# Nanobody replacements against a nuclear transport factor 2 family protein

Target, a nuclear transport factor 2 family protein: MEAQQLVHKIATTEETKSYLMLVLDAFQNMDYHKLNDLLDEEAYYEDMKKTAFIYKQMQIFKELRKKEDTYLNLSTNICTGCLCNDPQPVFVFTGNNSGLKYAIIIEFTEGEITDIYRCSEQSDWLDGMMPF

Starting nanobody: QVQLQESGGGLVQAGGSLRLTCALSERSLSIYQMGWFRQPPGKEREFVASLLWLSGTTHYTDSVKGRFTISRDNAENTLYLQMNSLKTEDTAVYYCAAKDLFAGFGGNEYVYWGQGTQVTVSS

The predicted pose of the binder on its target:
């Protein structure tokens, strides 16, 4: 099964697809302000409140910018290290200068994002940060 | 199902300008990135410029920075490449291409391609 087919399973309506595209674009631009505007104020991501999650993204983007990255190239893959359940799509962001990978999984329930978390298998280690 | 059609190529003298147009056959909500590529005579196809469809963020190969500008018109469903200060080494077939989040094989690959338009820069 190709990763694009799995993306169809998590984003089933035109509204959900458009919302997903906006979130992915914000990651590609390393734009944590846009992420803050897009994400639910009352939601938890990686077991932390939105404000703490956004701060973590800001720190990750800062480290990538220290590596001279100005935007992140997006590709999709399948999560193989997290296959305790059904296969999940992985969104892989690659620094345009460094080539460093930051990979995430986005979970949807009823058209809403219910989690965003790092895929440790497909993410690189950022020198100035510990994996979370 | 999305078809890409390039136009605007031709013969131009060095130092001149051309504007390439890429028409998309329909509005697509899942195209997230578009680009221009070129294939010089006897060489492999190479990246020229790209644009993130939603934000308009652009990226250029070094040899065209400051001379070429990629842009889009959402209302006309069109991608452009403005080429200024053309050099003989810019001679190539130019292709527009698109990445779609919900179609294609493997990540990162441009899945829609136009047929190409010839640009010839004479000295």
């Amino acid at each position: 099964m190709e990763a694009q087919q799995l993306v169809h399973k998590i984003a089933t309506t035109e509204e959900t697809k458009s919302y997903l595209m906006l979130v992915l674009d914000a990651f590609q631009n390393m734009d944590y302000h846009k992420l803050n505007d897009l994400l639910d104020e009352e939601a938890y991501y990686e077991d932390m409140k939105k404000t703490a999650f956004i701060y973590k993204q800001m720190q990750i983007f800062k480290e990538l910018r220290k590596k001279e990255d100005t935007y992140l190239n997006l590709s999709t893959n399948i999560c193989t290290g997290c296959l305790c359940n059904d296969p999940q799509p992985v969104f892989v962001f690659t620094g345009n200068n460094s080539g460093l990978k930051y990979a995430i999984i986005i979970e949807f329930t009823e058209g809403e994002i219910t989690d965003i978390y790092r895929c440790s298998e497909q993410s690189d280690w950022l020198d100035g940060m510990m994996p979370f | 199902q999305v078809q890409l059609q390039e136009s605007g190529g031709g013969l131009v003298q060095a130092g001149g300008s051309l504007r390439l147009t890429c028409a998309l056959s329909e509005r697509s909500l899942s195209i997230y990135q578009m680009g221009w590529f070129r294939q010089p005579p006897g060489k492999e196809r190479e990246f020229v410029a790209s644009l993130l469809w939603l934000s308009g963020t652009t990226h250029y190969t070094d040899s065209v920075k400051g001379r070429f500008t990629i842009s889009r018109d959402n209302a006309e469903n069109t991608l452009y490449l403005q080429m200024n200060s053309l050099k003989t080494e810019d001679t190539a077939v130019y292709y527009c291409a698109a990445k779609d989040l919900f179609a294609g094989f493997g990540g990162n690959e441009y899945v829609y391609w136009g047929q190409g338009t010839q640009v010839t820069v004479s000295s």

All structures and binding outcomes here are predicted by computation, not measured.

## H59→L and F102→Y

Computed binding goes down sharply from the starting design. Originally, the binder's H59 in CDR2 rests against target Y71, and F102 in CDR3 against target V7, H8 and K17. The mutant cannot be placed reliably. Losing the histidine ring or burying a tyrosine hydroxyl could each be responsible.

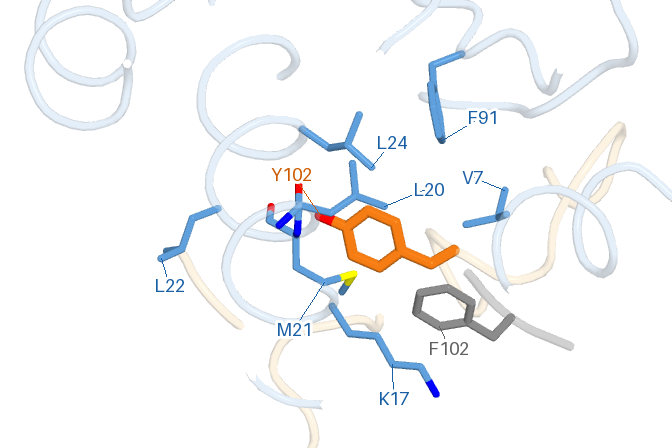
F102→Y overlaid on the earlier pose, with the old side chain gray, the new one orange, and target residues including V7, K17 and M21 blue. Each close-up shows one of several predicted models, with close polar atoms joined by dashes; the text follows the consensus of the predictions, so the two can differ.

## Y32→F and F105→S

Predicted affinity is higher, and this mutant becomes the best design so far. In CDR1, F32 keeps the tyrosine's packing against target M21 and L74 but gives up its hydrogen bond to the L74 backbone, suggesting that the ring matters more than the hydroxyl. In CDR3, F105 lay against target E2, whereas S105 only grazes target E2 and Q4. Serine may suit these polar neighbors better, but neither replacement is tested alone.

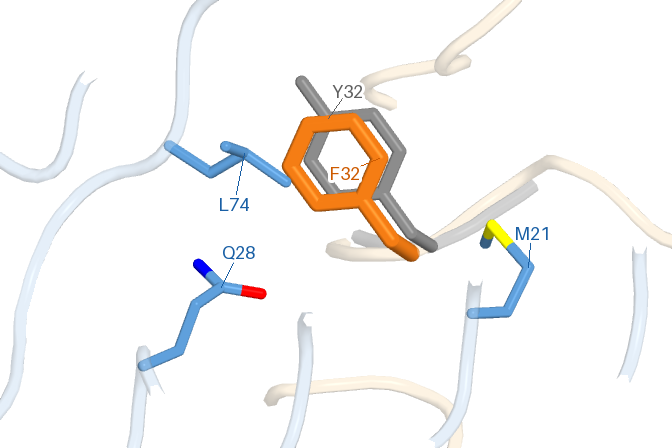
Y32→F beside target M21, Q28 and L74.

## L54→F, S55→R, F102→L and S105→G

This set is predicted to be very harmful, and no dependable complex emerges. In CDR2, L54 had packed against target M21, L22 and D25, while S55 hydrogen-bonded to target D25 and N29. Bulkier residues may crowd that helix, although CDR3 also loses its F102 ring and lightly engaged S105.

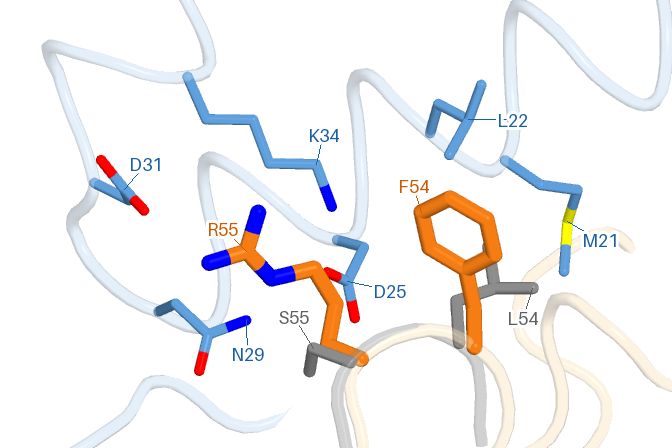
L54→F and S55→R overlaid on the earlier pose near target M21, L22, D25 and N29.

## L54→S and G104→A

Predicted affinity is much lower. The binder's S54 still meets target D25 but no longer reaches M21 and L22 on the same helix. In CDR3, A104 remains peripheral, brushing target E2 and Q4. The loss of leucine's hydrophobic packing is therefore the likelier cause.

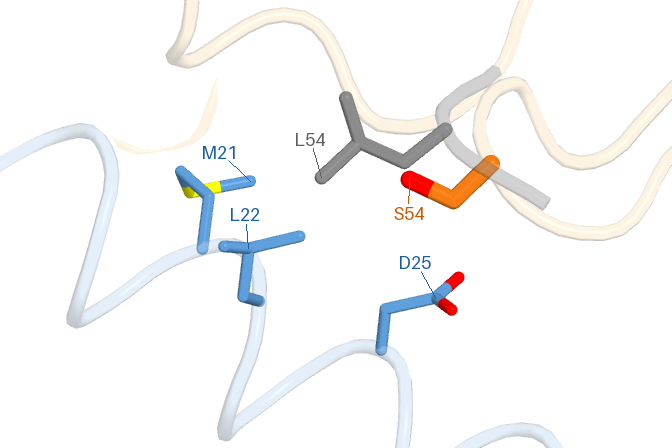
L54→S beside target M21, L22 and D25.

## L29→V and F102→M

Computed binding goes down steeply, leaving the binder's position uncertain. L29 in CDR1 had leaned on target E14, which the shorter valine may not reach. Flexible methionine may also be a poor substitute for a flat ring against target V7, H8 and K17.

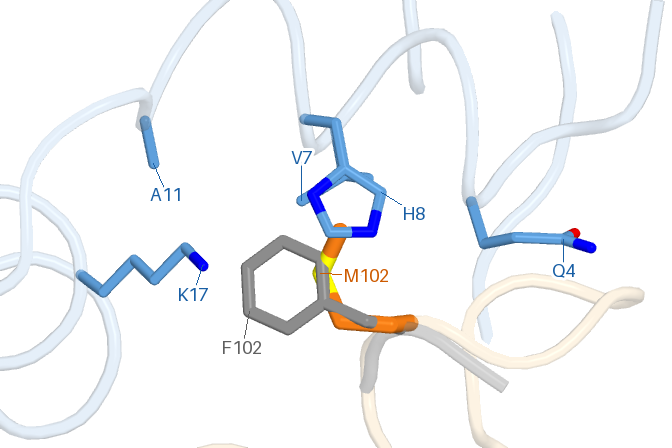
F102→M overlaid on the earlier pose near target V7, H8 and K17.

## Q33→E and G104→N

The mutant has far lower predicted affinity and no trustworthy pose. Both original residues made only glancing contact: Q33 in CDR1 with target Q28, Y71 and N73, and G104 in CDR3 with target Q4. These contacts do not explain the result, though an uncompensated charge or lost glycine flexibility might.

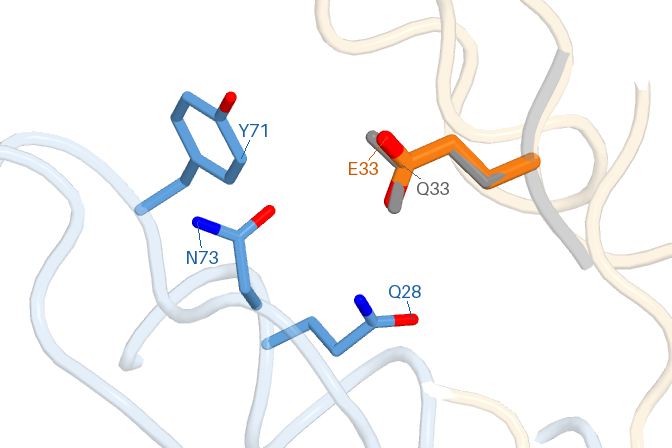
Q33→E overlaid on the earlier pose near target Q28, Y71 and N73.

## F32→Q, T57→N, F102→T and S105→H

Together these replacements are predicted to be severely harmful, and the complex is unresolved. Polar side chains replace the binder rings that covered target M21 and L74 and target V7, H8 and K17, plausibly sacrificing hydrophobic burial. The hydrogen bond from CDR2's T57 to target N29 is also at risk, and histidine adds bulk near target E2.

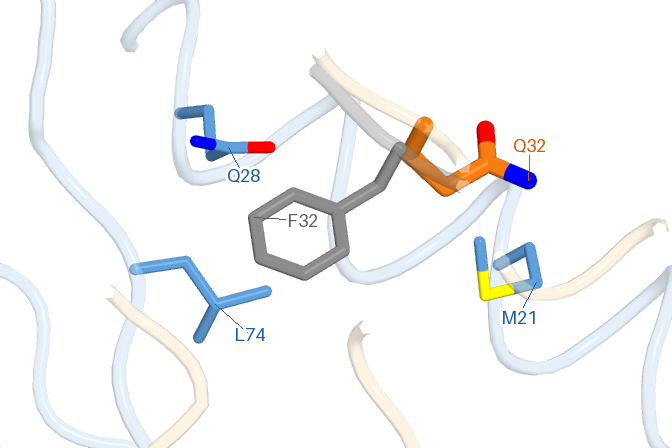
F32→Q overlaid on the earlier pose near target M21, Q28 and L74.

## L54→I and S55→D

Computed binding goes down markedly, with no reliable placement. The binder's S55 had hydrogen-bonded to target D25 and N29, so aspartate would bring like charges together. Isoleucine branches closer to the backbone than leucine and may also fit less well against target M21 and L22.

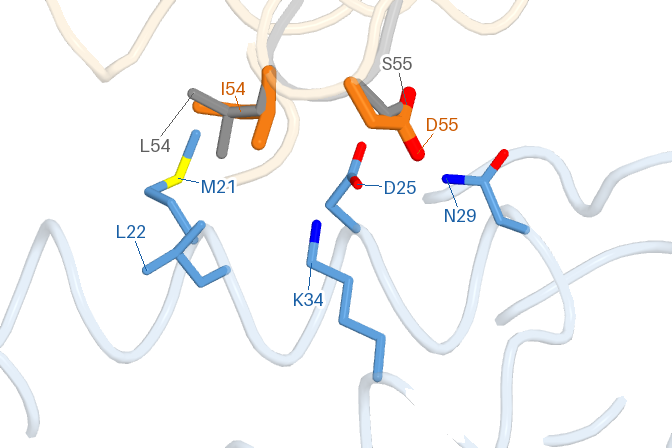
L54→I and S55→D overlaid on the earlier pose near target M21, L22, D25 and N29.

## L101→I and G106→K

Predicted affinity is much lower, and the binder shifts. In CDR3, L101 sat among target V7, M21, L24 and F91. Isoleucine keeps target M21 and F91 but trades the others for L74 and T76. The binder's G106 had hydrogen-bonded through its backbone to target T76, whereas lysine merely skims target S75 and T76. Either disruption could unseat the loop.

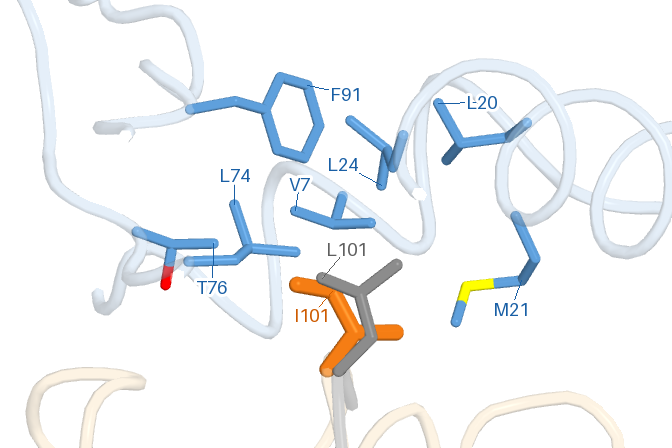
L101→I among target V7, M21, L24, L74, T76 and F91.

## S50→F, L52→A, G104→Y and G107→S

This combination is predicted to be strongly harmful and yields no credible pose. Alanine removes most of the CDR2 side chain that met target Q28. The other replacements enlarge binder residues that only brushed target Y71, Q4 and S75, respectively. A light contact need not mean there is room to grow.

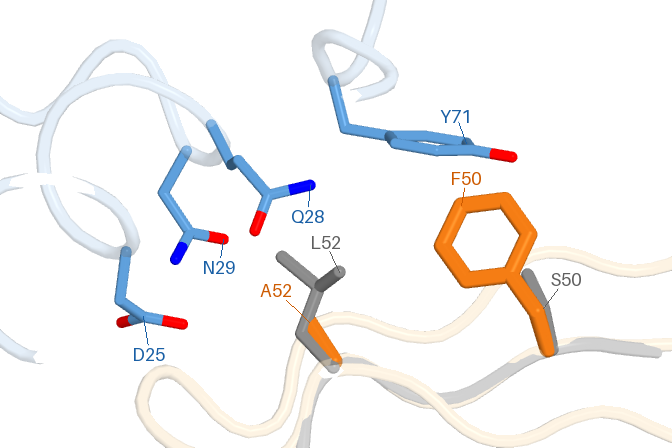
L52→A and S50→F overlaid on the earlier pose near target Q28 and Y71.

## F32→Y and F102→H

Computed binding goes down greatly, and the docking becomes uncertain. The binder's Y32 fitted against target M21 and L74 in the starting design, so suspicion falls mainly on H102. Histidine is smaller and more polar than phenylalanine and may cover target V7, H8 and K17 poorly.

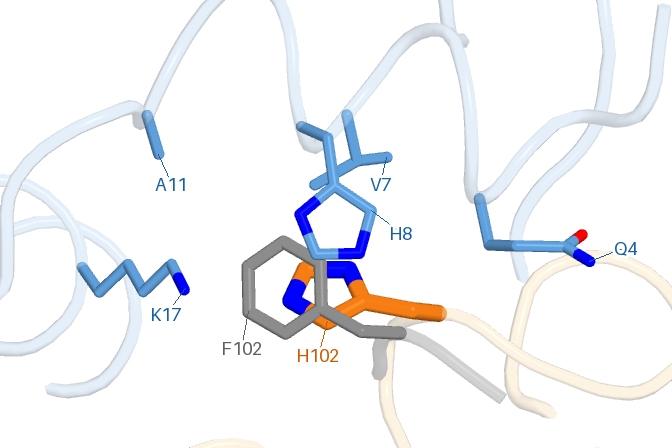
F102→H overlaid on the earlier pose near target V7, H8 and K17.

## L29→S and L52→F

The pair is predicted to be helpful, and both replacements join the best design so far. In CDR1, S29 hydrogen-bonds to target E14 where leucine only packed, giving the carboxylate a polar partner. In CDR2, F52 retains the contact with target Q28 and extends to target N29 and Y71. Either change could supply the gain.

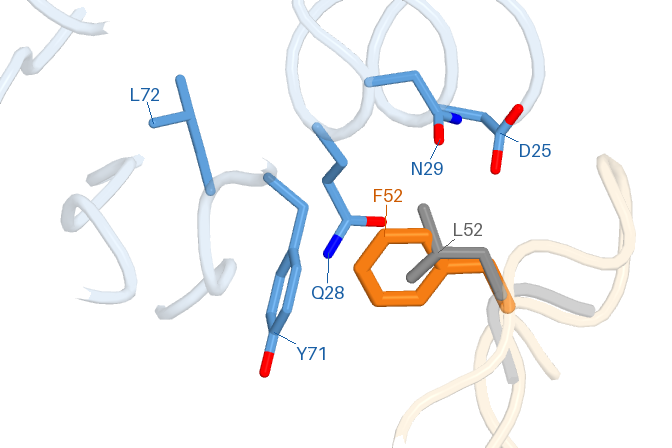
L52→F beside target Q28, N29 and Y71.

## F32→Y and F52→L

With these reversions, predicted affinity is lower. The binder's Y32 regains its hydrogen bond to the target L74 backbone, but both Y32 and L101 lose their packing against target M21. Leucine at binder position 52 keeps target Q28 and relinquishes N29 and Y71. Even with a new bond from binder S29 to target K17, hydrogen bonding apparently does not repay the lost packing.

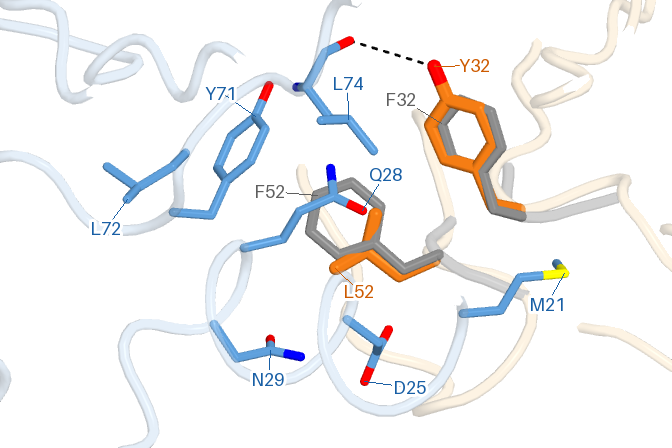
F52→L and F32→Y beside target M21, Q28, N29, Y71 and L74.

## I31→M, F52→I, G104→P and G106→A

Computed binding goes down heavily, with no convincing complex. Isoleucine removes the binder ring that spanned target Q28, N29 and Y71. Proline and alanine restrict CDR3, possibly disturbing the backbone hydrogen bond from G106 to target T76. I31 in CDR1 hardly met target M21, so its role is unclear.

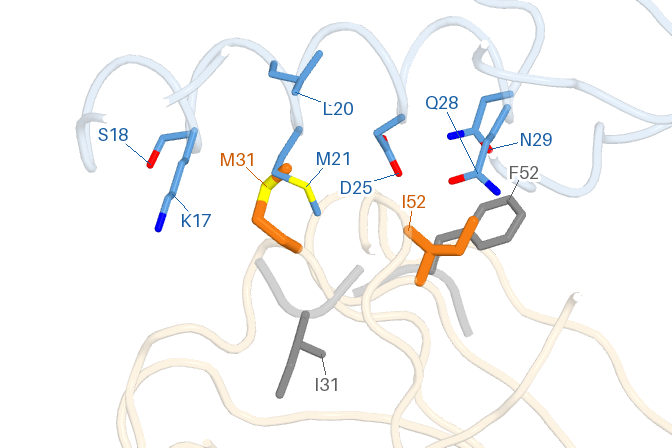
F52→I and I31→M overlaid on the earlier pose near target M21, Q28 and N29.

## L54→V and S55→Y

Predicted affinity is far lower, and the mutant cannot be positioned with confidence. Valine may be too short to reproduce leucine's packing against target M21 and L22. Tyrosine retains a hydroxyl, but probably holds it too far out to preserve serine's hydrogen bonds to target D25 and N29.

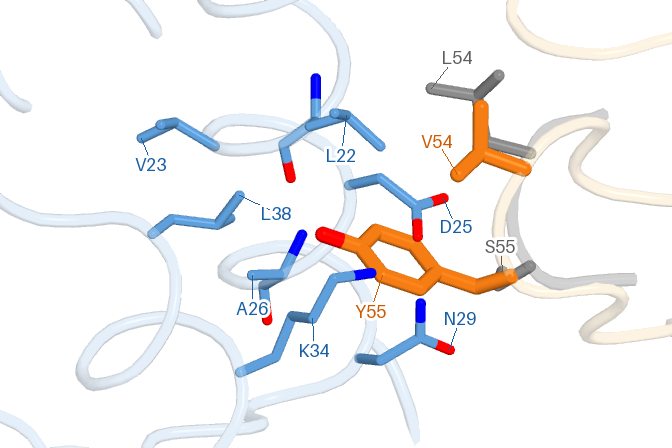
S55→Y and L54→V overlaid on the earlier pose near target L22, D25 and N29.

## I31→E and G107→R

These replacements are predicted to be very harmful. The binder's E31 forms a salt bridge with target K17, where isoleucine had grazed target M21, while R107 scarcely reaches target S75. The pose shifts, and binder T57, H59 and K99 gain hydrogen bonds. However, binder S29 loses target E14, F32 loses target L74, and F52 loses target Y71. The new polar contacts seem not to make up for those displaced.

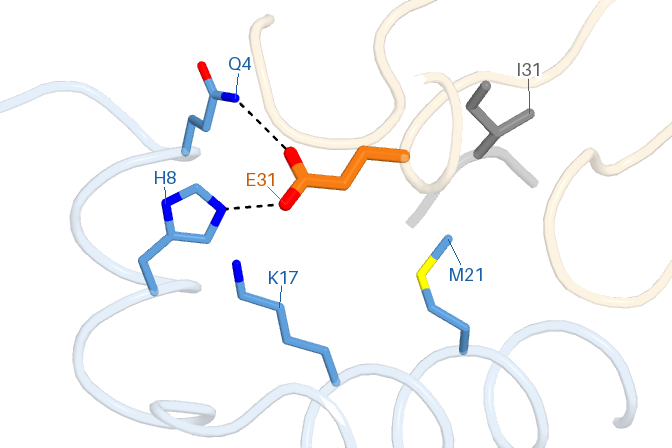
I31→E beside target K17 and M21.

## S30→N, M34→L, K99→F and G106→S

Computed binding goes up, and all four replacements are kept. In CDR1, N30 hydrogen-bonds to target K17, where serine only brushed target M21. Binder position 34 has no persistent target contact before or after. In CDR3, F99 replaces an unengaged lysine and adds hydrophobic packing against target L74. S106 hydrogen-bonds to the backbone of target T76, the residue glycine also engaged, and through its own backbone to target E2.

Nearby, binder F32 gains packing against target L24 and Q28, and binder Q33 hydrogen-bonds to target Q28. Binder F52 leaves target Q28 and Y71, and binder L54 leaves target D25. No single replacement can be credited with the net gain.

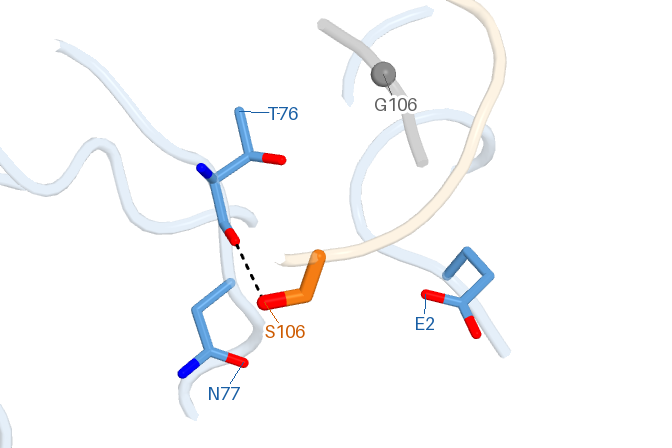
G106→S near target E2, T76 and N77, with the old binder overlaid on the new pose.

## What the target favors

The last mutant is the best overall, with much higher predicted affinity than the start and a confidently modelled interface. It carries L29→S, S30→N, Y32→F, M34→L, L52→F, K99→F, F105→S and G106→S.

Final nanobody: QVQLQESGGGLVQAGGSLRLTCALSERSSNIFQLGWFRQPPGKEREFVASLFWLSGTTHYTDSVKGRFTISRDNAENTLYLQMNSLKTEDTAVYYCAAFDLFAGSSGNEYVYWGQGTQVTVSS

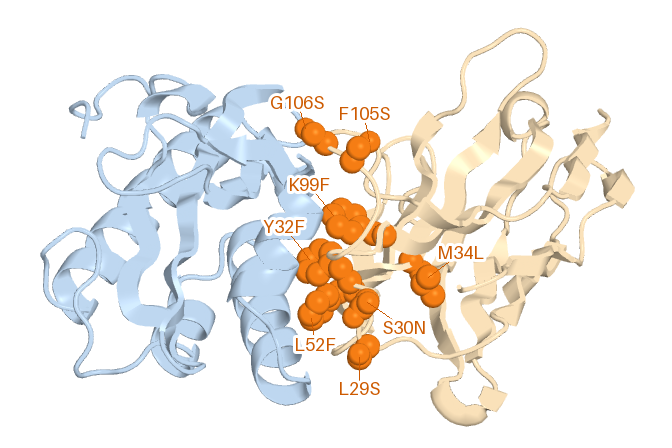
The final complex, with the target pale blue, the binder pale orange, and side chains that differ from the start as orange spheres.

The predictions favor a hydrophobic center around target M21, covered by binder F32, F52, L54 and L101. Aromatic rings extend it, with binder F102 against target V7, H8, A11 and K17, and binder F99 joining F32 on target L74.

Around that center, they favor polar partners: binder S29 for target E14, N30 for target K17, Q33 for target Q28, H59 for target N29, and S106 and E109 for the target strand at T76.

They disfavor replacing binder F102, L54 or L101, even with similar residues, and putting bulk or charge at position 55. Mutants that replace binder G104 or G107, or add an acidic residue at 31 or 33, also have much lower predicted affinity. Because every mutant combines replacements, these preferences for individual positions remain inferences.